# Mutating a nanobody against a DUF1491 family protein

The target was a DUF1491 family protein from Alphaproteobacteria, possibly a single domain of it: MAPRITADLWVKAHIRKCGIQAIPAMVVRRGDATAGAIFIKINHLGPGCMVLAPANSMDGTSLDGGRQWRRATGDDLVPEADADAYIARQYNMDPDLWVLEIEDREGRHLLDGIVE

The starting design was a 125-residue nanobody: QVQLVESGGGSVQAGGSLRLSCVASGDTFGIFTMGWFRQAPGKEREGVAALSTIRGITYYADSVKGRFTVSLDNAKNTVYLQMNSLKPEDTALYYCAAIDLSYRLTLKPEDYDYWGQGTQVTVSA

Structure prediction before any mutation:
Amino acid sequence: MAPRITADLWVKAHIRKCGIQAIPAMVVRRGDATAGAIFIKINHLGPGCMVLAPANSMDGTSLDGGRQWRRATGDDLVPEADADAYIARQYNMDPDLWVLEIEDREGRHLLDGIVE
Amino acid sequence: QVQLVESGGGSVQAGGSLRLSCVASGDTFGIFTMGWFRQAPGKEREGVAALSTIRGITYYADSVKGRFTVSLDNAKNTVYLQMNSLKPEDTALYYCAAIDLSYRLTLKPEDYDYWGQGTQVTVSA
Repeated sequence: MAPRITADLWVKAHIRKCGIQAIPAMVVRRGDATAGAIFIKINHLGPGCMVLAPANSMDGTSLDGGRQWRRATGDDLVPEADADAYIARQYNMDPDLWVLEIEDREGRHLLDGIVE
Repeated sequence: QVQLVESGGGSVQAGGSLRLSCVASGDTFGIFTMGWFRQAPGKEREGVAALSTIRGITYYADSVKGRFTVSLDNAKNTVYLQMNSLKPEDTALYYCAAIDLSYRLTLKPEDYDYWGQGTQVTVSA
């Protein structure tokens, strides 16, 4: 079982992955470098946003040591204000979280491990 | 922390060429966009060229398209600005800049987090 990489390194690697596909990605909130929870805001640049939140590992789910995500704002896009309000509530409970924003009109985010 | 050090500035006659260099050091793994800016006396700092450090995709101000080329040597963490067909209007203090923890190709100075101290370019008629 491979050790889990730090939040800081994971975020930098994912921004690089997005950049290979010319997809803008930016840290909008820096969290705890080692273990800060990472929230992903997918901005479709008009139609709305989706927030991907860490999936709780209630069943020990990471078979390859990778991160898993859930659609925290549901299956439909929401207004950016609603995505931001969700993130603000998460920040109030955990001020060490990271927020990474990915901008793509087609909603590409290049994450694996989206769970239901 | 990232440090940027420019070099290669100097004086040339109109029509001449110069190549500027910018060496990045420190925690450069989080740097995905670098740019060149310039500031002439009495004017605001303006974007000249920007470059993705990942794919080498470039973007230029209209005033320099076809004359200036930005490039990257990843092995040396060095960005170059090749300036050809120089004009007196290109006279300025030239700055290298970088964006922290974000990939965005932009010529807006306010989007950049790290700045070098600048290198002077002077073009005489």

Numbering runs sequentially along each chain, not by an antibody scheme. Every structure and binding outcome here was computed, and none was measured.

The nanobody's CDR1 and CDR2 loops lay against a target helix running through Lys12, Ile15, Arg16, Gly19 and Ile20. CDR3 followed the neighboring strand, hydrogen-bonding to the backbone of target Ala25 and Val27. Each mutant was compared with the baseline, the best design up to that point.

## Ile54Tyr

Binder Ile54, in CDR2, rested on target Arg16, Gly19 and Ile20. Tyrosine was predicted to be unfavorable for binding. The mutant had no reliable pose, perhaps because the ring was too large to lie against the helix.

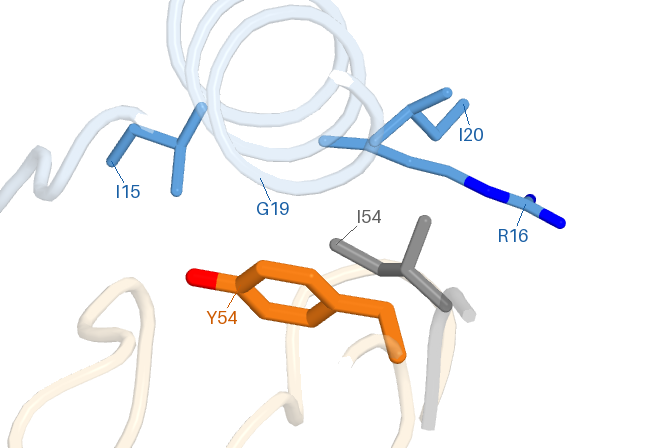
Ile54Tyr beside target Ile15, Arg16, Gly19 and Ile20, with the old side chain gray, the new one orange and target residues blue. Each close-up shows one of several predicted models, with close polar atoms joined by dashes; some don't hold up in repeat predictions, and the text doesn't count them.

## Arg104Leu

Binder Arg104, in CDR3, lay against target Met26. When leucine was introduced, predicted binding weakened. No trustworthy pose emerged, suggesting that a hydrophobic partner for methionine could not replace arginine's reach or charge.

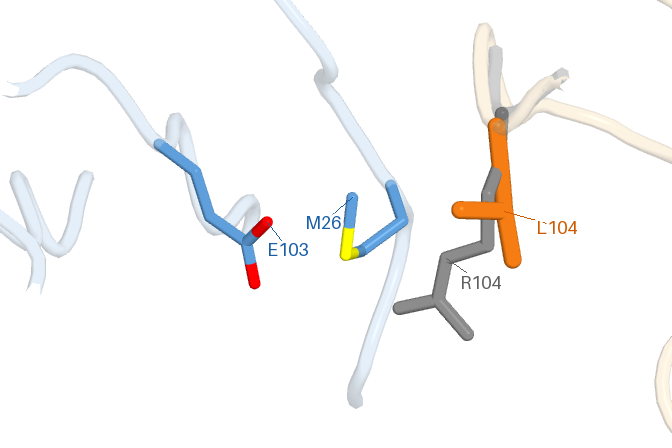
Arg104Leu overlaid on the earlier pose, with target Met26 and Glu103.

## Asp100Leu

Binder Asp100, in CDR3, formed a salt bridge with target Arg30. The leucine mutant underperformed the baseline in predicted binding. Its placement was uncertain, and losing the charge pair was the likely cost.

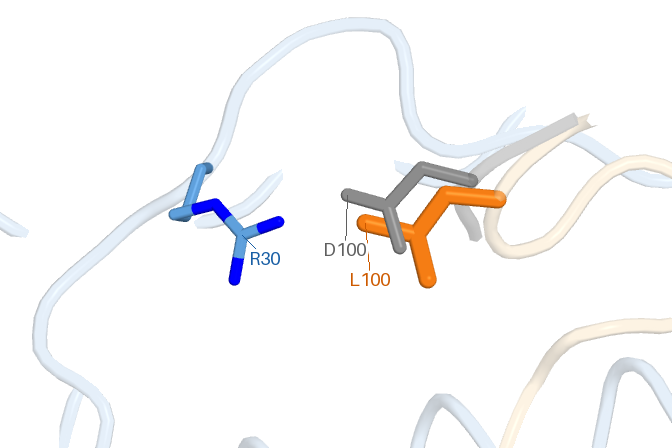
Asp100Leu overlaid on the earlier pose, with target Arg30.

## Phe32Trp

Binder Phe32, in CDR1, nestled against target Lys12, Ile15 and Arg16. Tryptophan was computed to be unfavorable for binding. It gave no dependable pose, possibly because the double ring overfilled the site.

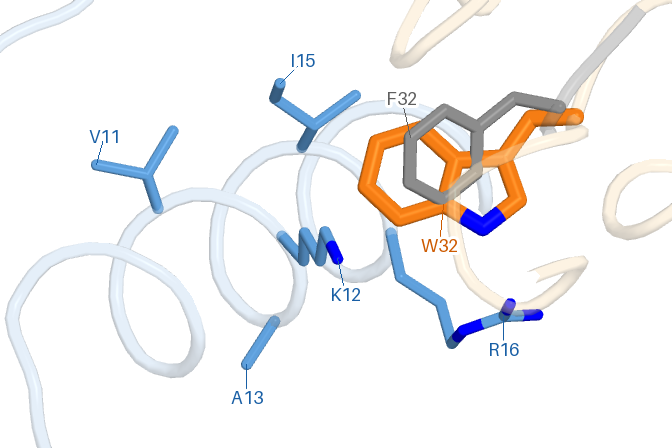
Phe32Trp overlaid on the earlier pose, near target Lys12, Ile15 and Arg16.

## Tyr103Met

Binder Tyr103, in CDR3, touched target Gly19, Ala22 and Ile23 and shared a backbone hydrogen bond with Ala25. With methionine, predicted binding improved, and this mutant became the baseline.

Met103 kept that bond and contacted target Ile15 and Gly19. Binder Phe29 gained contact with target Ala13, while binder Arg55 traded target Ile20 for Ala22. A slimmer side chain may have let the loops settle more comfortably.

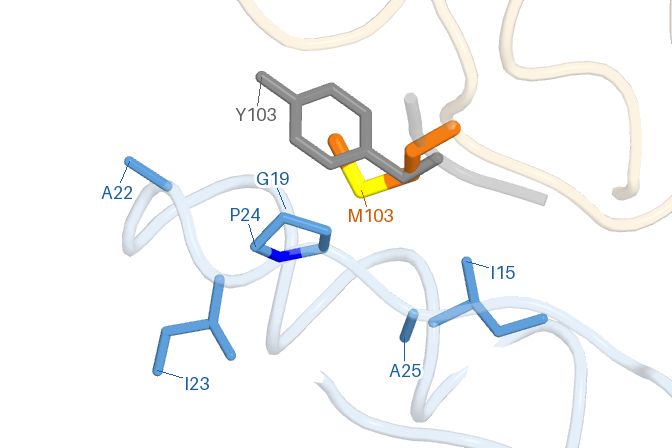
Tyr103Met among target Ile15, Gly19, Ala22, Ile23 and Ala25.

## Phe32Leu

Binder Phe32 still sat on target Lys12, Ile15 and Arg16. The leucine mutant fell far below the baseline in predicted binding. It could not be placed reliably, suggesting that hydrophobicity alone was insufficient here.

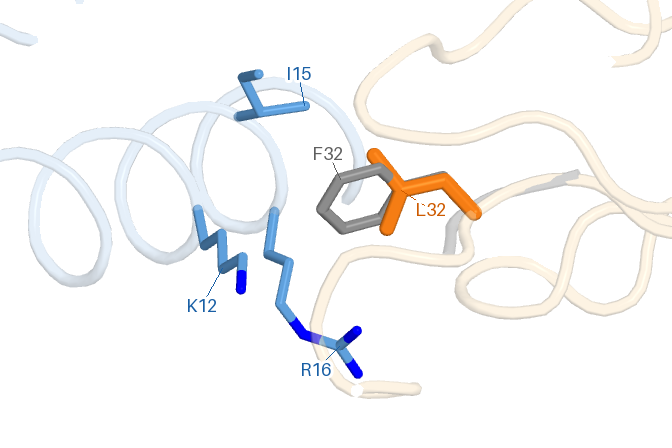
Phe32Leu beside target Lys12, Ile15 and Arg16.

## Ser102Trp

Binder Ser102, in CDR3, only grazed target Ala25 and Met26. Tryptophan was predicted to be strongly unfavorable. No convincing pose was found, and the bulky ring probably disrupted the close pairing of loop and strand.

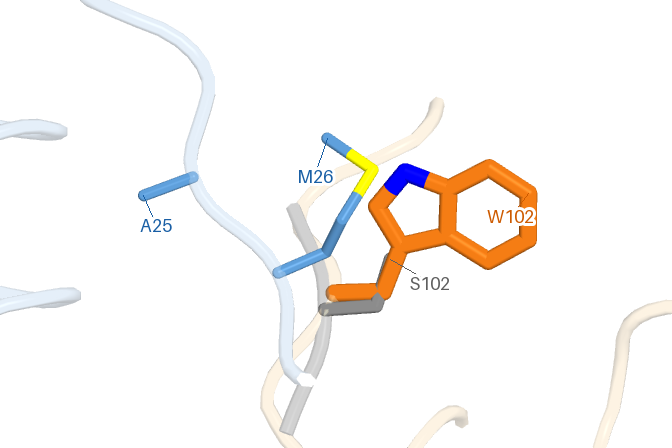
Ser102Trp overlaid on the earlier pose, with target Ala25 and Met26.

## Phe29Trp

Binder Phe29, in CDR1, covered target Leu9, Lys12, Ala13 and Arg16, with a backbone hydrogen bond to Arg16. Introducing tryptophan left predicted binding essentially unchanged, so the baseline stood.

Trp29 kept the bond and the Lys12 and Arg16 contacts but lost the others, and binder Ile54 left target Gly19. The larger ring apparently brought no net benefit.

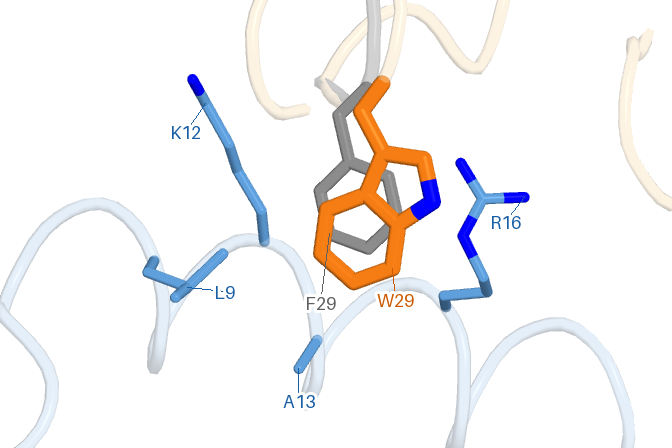
Phe29Trp near target Leu9, Lys12, Ala13 and Arg16.

## Phe29Ser

Binder Phe29, still spanning target Leu9, Lys12, Ala13 and Arg16, was next changed to serine. This mutant outperformed the baseline in predicted binding and replaced it.

Ser29 gave up the ring's packing and hydrogen-bonded to target Lys12. Binder Asp27 also no longer sat close to the like-charged target Asp8. The new bond and reduced repulsion may together have outweighed the lost packing.

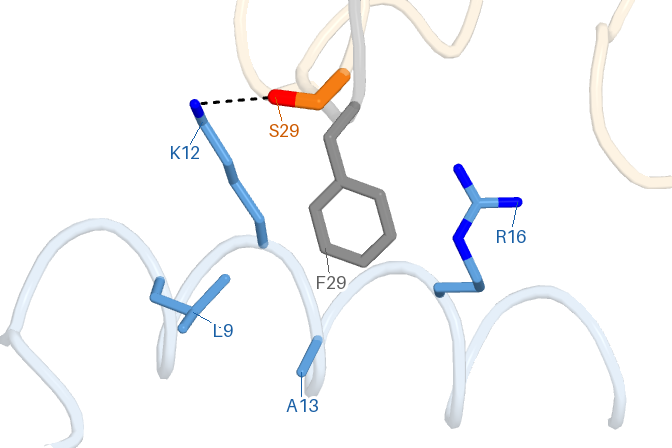
Phe29Ser near target Leu9, Lys12, Ala13 and Arg16.

## Leu101Ile

Binder Leu101, in CDR3, fitted against target Lys12, Val27, Arg30 and Trp98, pairing its backbone with Val27. Isoleucine was computed to be highly unfavorable. The mutant lacked a credible pose. Isoleucine is leucine's isomer but branches nearer the backbone, so shape probably mattered.

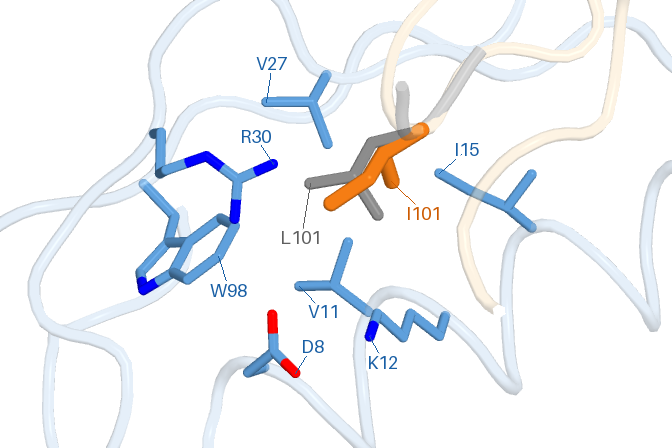
Leu101Ile among target residues including Lys12, Val27, Arg30 and Trp98.

## Met103Ser

Binder Met103 touched target Ile15 and Gly19 and was backbone-bonded to Ala25. When serine was introduced, predicted binding improved, making this the new baseline.

Ser103 kept the backbone bond and added another, from its hydroxyl to the Ala25 backbone. Binder Arg104 gained contact with target Met26 and a salt bridge to target Glu103, while binder Arg55 left target Ala22. Strand pairing seemed to matter more here than side-chain bulk.

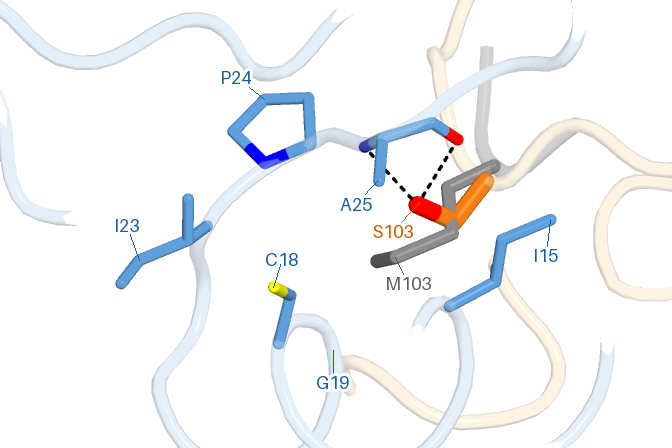
Met103Ser near target Ile15, Gly19 and Ala25.

## Leu101Thr

Binder Leu101 now contacted target Lys12, Val27 and Trp98, still pairing with the Val27 backbone. The threonine mutant badly underperformed the baseline in predicted binding.

The pose shifted, Thr101 made no consistent contact, and binder Arg104 lost its salt bridge to target Glu103. Threonine branches early, like isoleucine, and is also smaller and polar, so it probably could not anchor the loop.

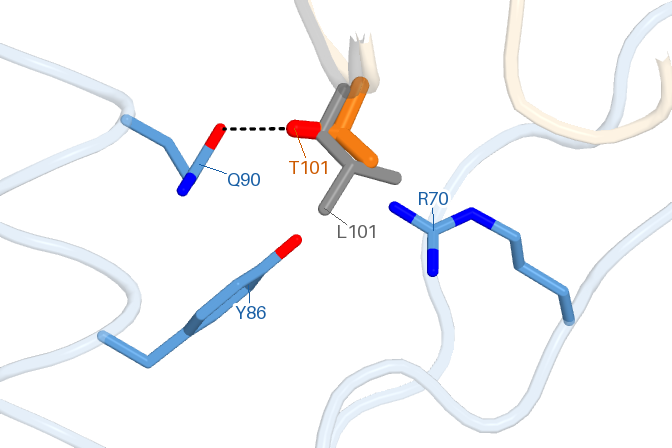
Leu101Thr with the old binder overlaid on the new pose, near target Arg70, Tyr86 and Gln90.

## Phe32Leu on the Ser29/Ser103 baseline

Binder Phe32 had kept its contacts with target Lys12, Ile15 and Arg16. In this background, leucine was predicted to be strongly unfavorable. Leu32 reached Ile15 and Arg16 but not Lys12. Together with the tryptophan result, this suggested a site sized for phenylalanine.

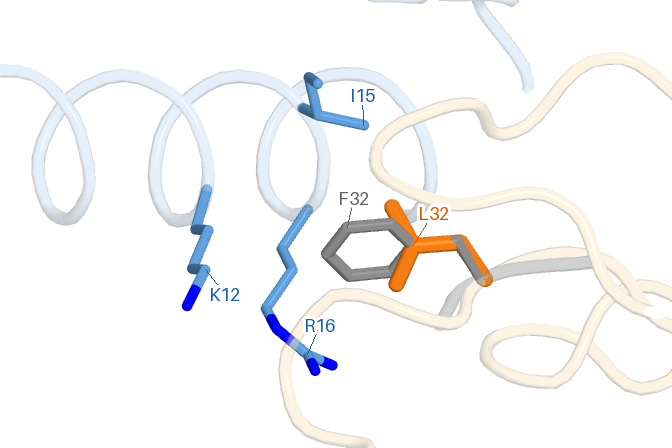
Phe32Leu beside target Lys12, Ile15 and Arg16.

## Arg55Asp

Binder Arg55, in CDR2, lay against target Gly19 and Pro24. With aspartate, predicted binding improved, and the mutation was carried forward.

Asp55 merely brushed Gly19, so direct contacts did not explain the gain. Negative charge may have better suited the nearby lysine- and arginine-bearing target helix.

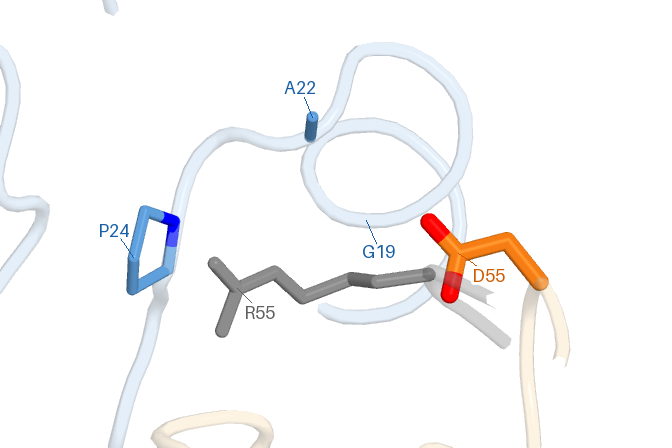
Arg55Asp near target Gly19, Ala22 and Pro24.

## Ile54Asp

Binder Ile54 now lay across target Ile15, Arg16, Gly19 and Ile20. The aspartate mutant fell far short of the baseline in predicted binding.

Asp54 touched only Arg16, forming a salt bridge that apparently could not repay the lost hydrophobic packing. With tyrosine also disfavored, the site seemed to prefer a compact nonpolar residue.

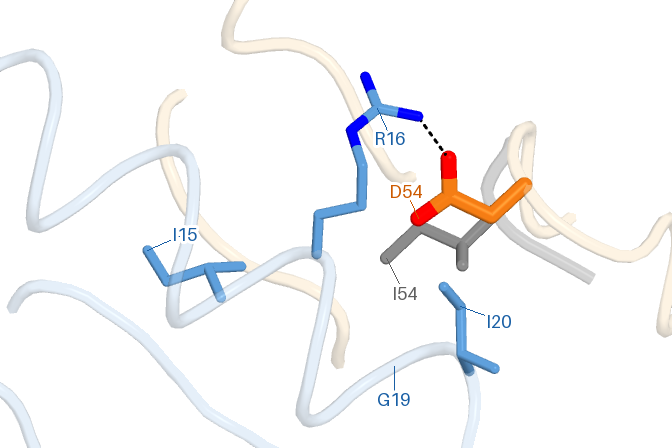
Ile54Asp beside target Ile15, Arg16, Gly19 and Ile20.

## Asp27Asn

Binder Asp27, in CDR1, had begun in a salt bridge with target Lys12 but now scarcely reached it. Asparagine was predicted to be neutral for binding and was not kept. Asn27 made no lasting contact, suggesting that this charge had come to matter little.

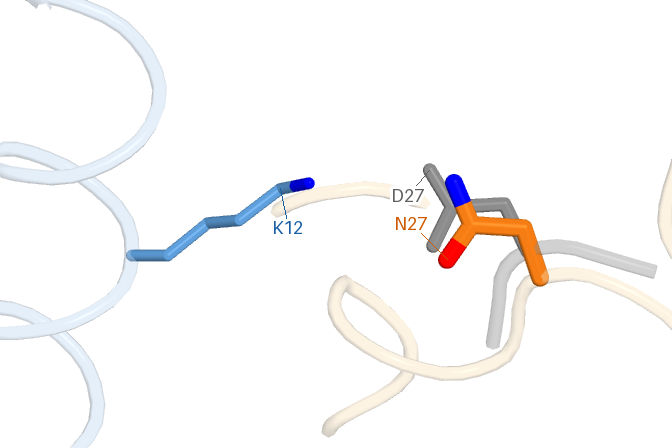
Asp27Asn near target Lys12.

## The final design

The best design carried Phe29Ser/Arg55Asp/Tyr103Ser: QVQLVESGGGSVQAGGSLRLSCVASGDTSGIFTMGWFRQAPGKEREGVAALSTIDGITYYADSVKGRFTVSLDNAKNTVYLQMNSLKPEDTALYYCAAIDLSSRLTLKPEDYDYWGQGTQVTVSA

Its predicted binding was far better than that of the starting design, and its interface was modelled with confidence.

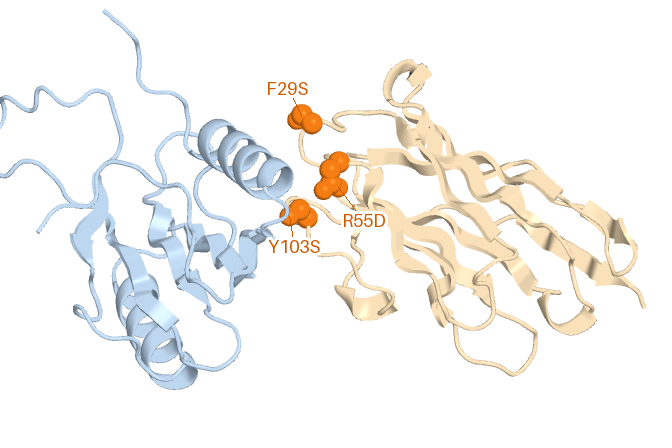
The final complex, with the target pale blue, the binder pale orange and the side chains at Phe29Ser/Arg55Asp/Tyr103Ser as orange spheres.

## What the target wants

The predictions favored three closely fitted hydrophobic anchors on the binder: Phe32 against target Lys12, Ile15 and Arg16; Ile54 along the helix from Ile15 to Ile20; and Leu101 against Lys12, Val27 and Trp98.

They also favored backbone pairing of CDR3 with target Ala25 and Val27, with small serines at binder positions 102 and 103. Flanking that stretch, binder Asp100 supplied a negative charge for target Arg30, and binder Arg104 a positive one for target Glu103. Elsewhere on the binder, serine at 29 offered a hydrogen bond to target Lys12, and aspartate was preferred to arginine at 55.

The changes to avoid, by these predictions, were resizing or reshaping the anchors, trading their packing for polar groups, adding bulk at binder position 102, and replacing either flanking charge with a hydrophobic side chain.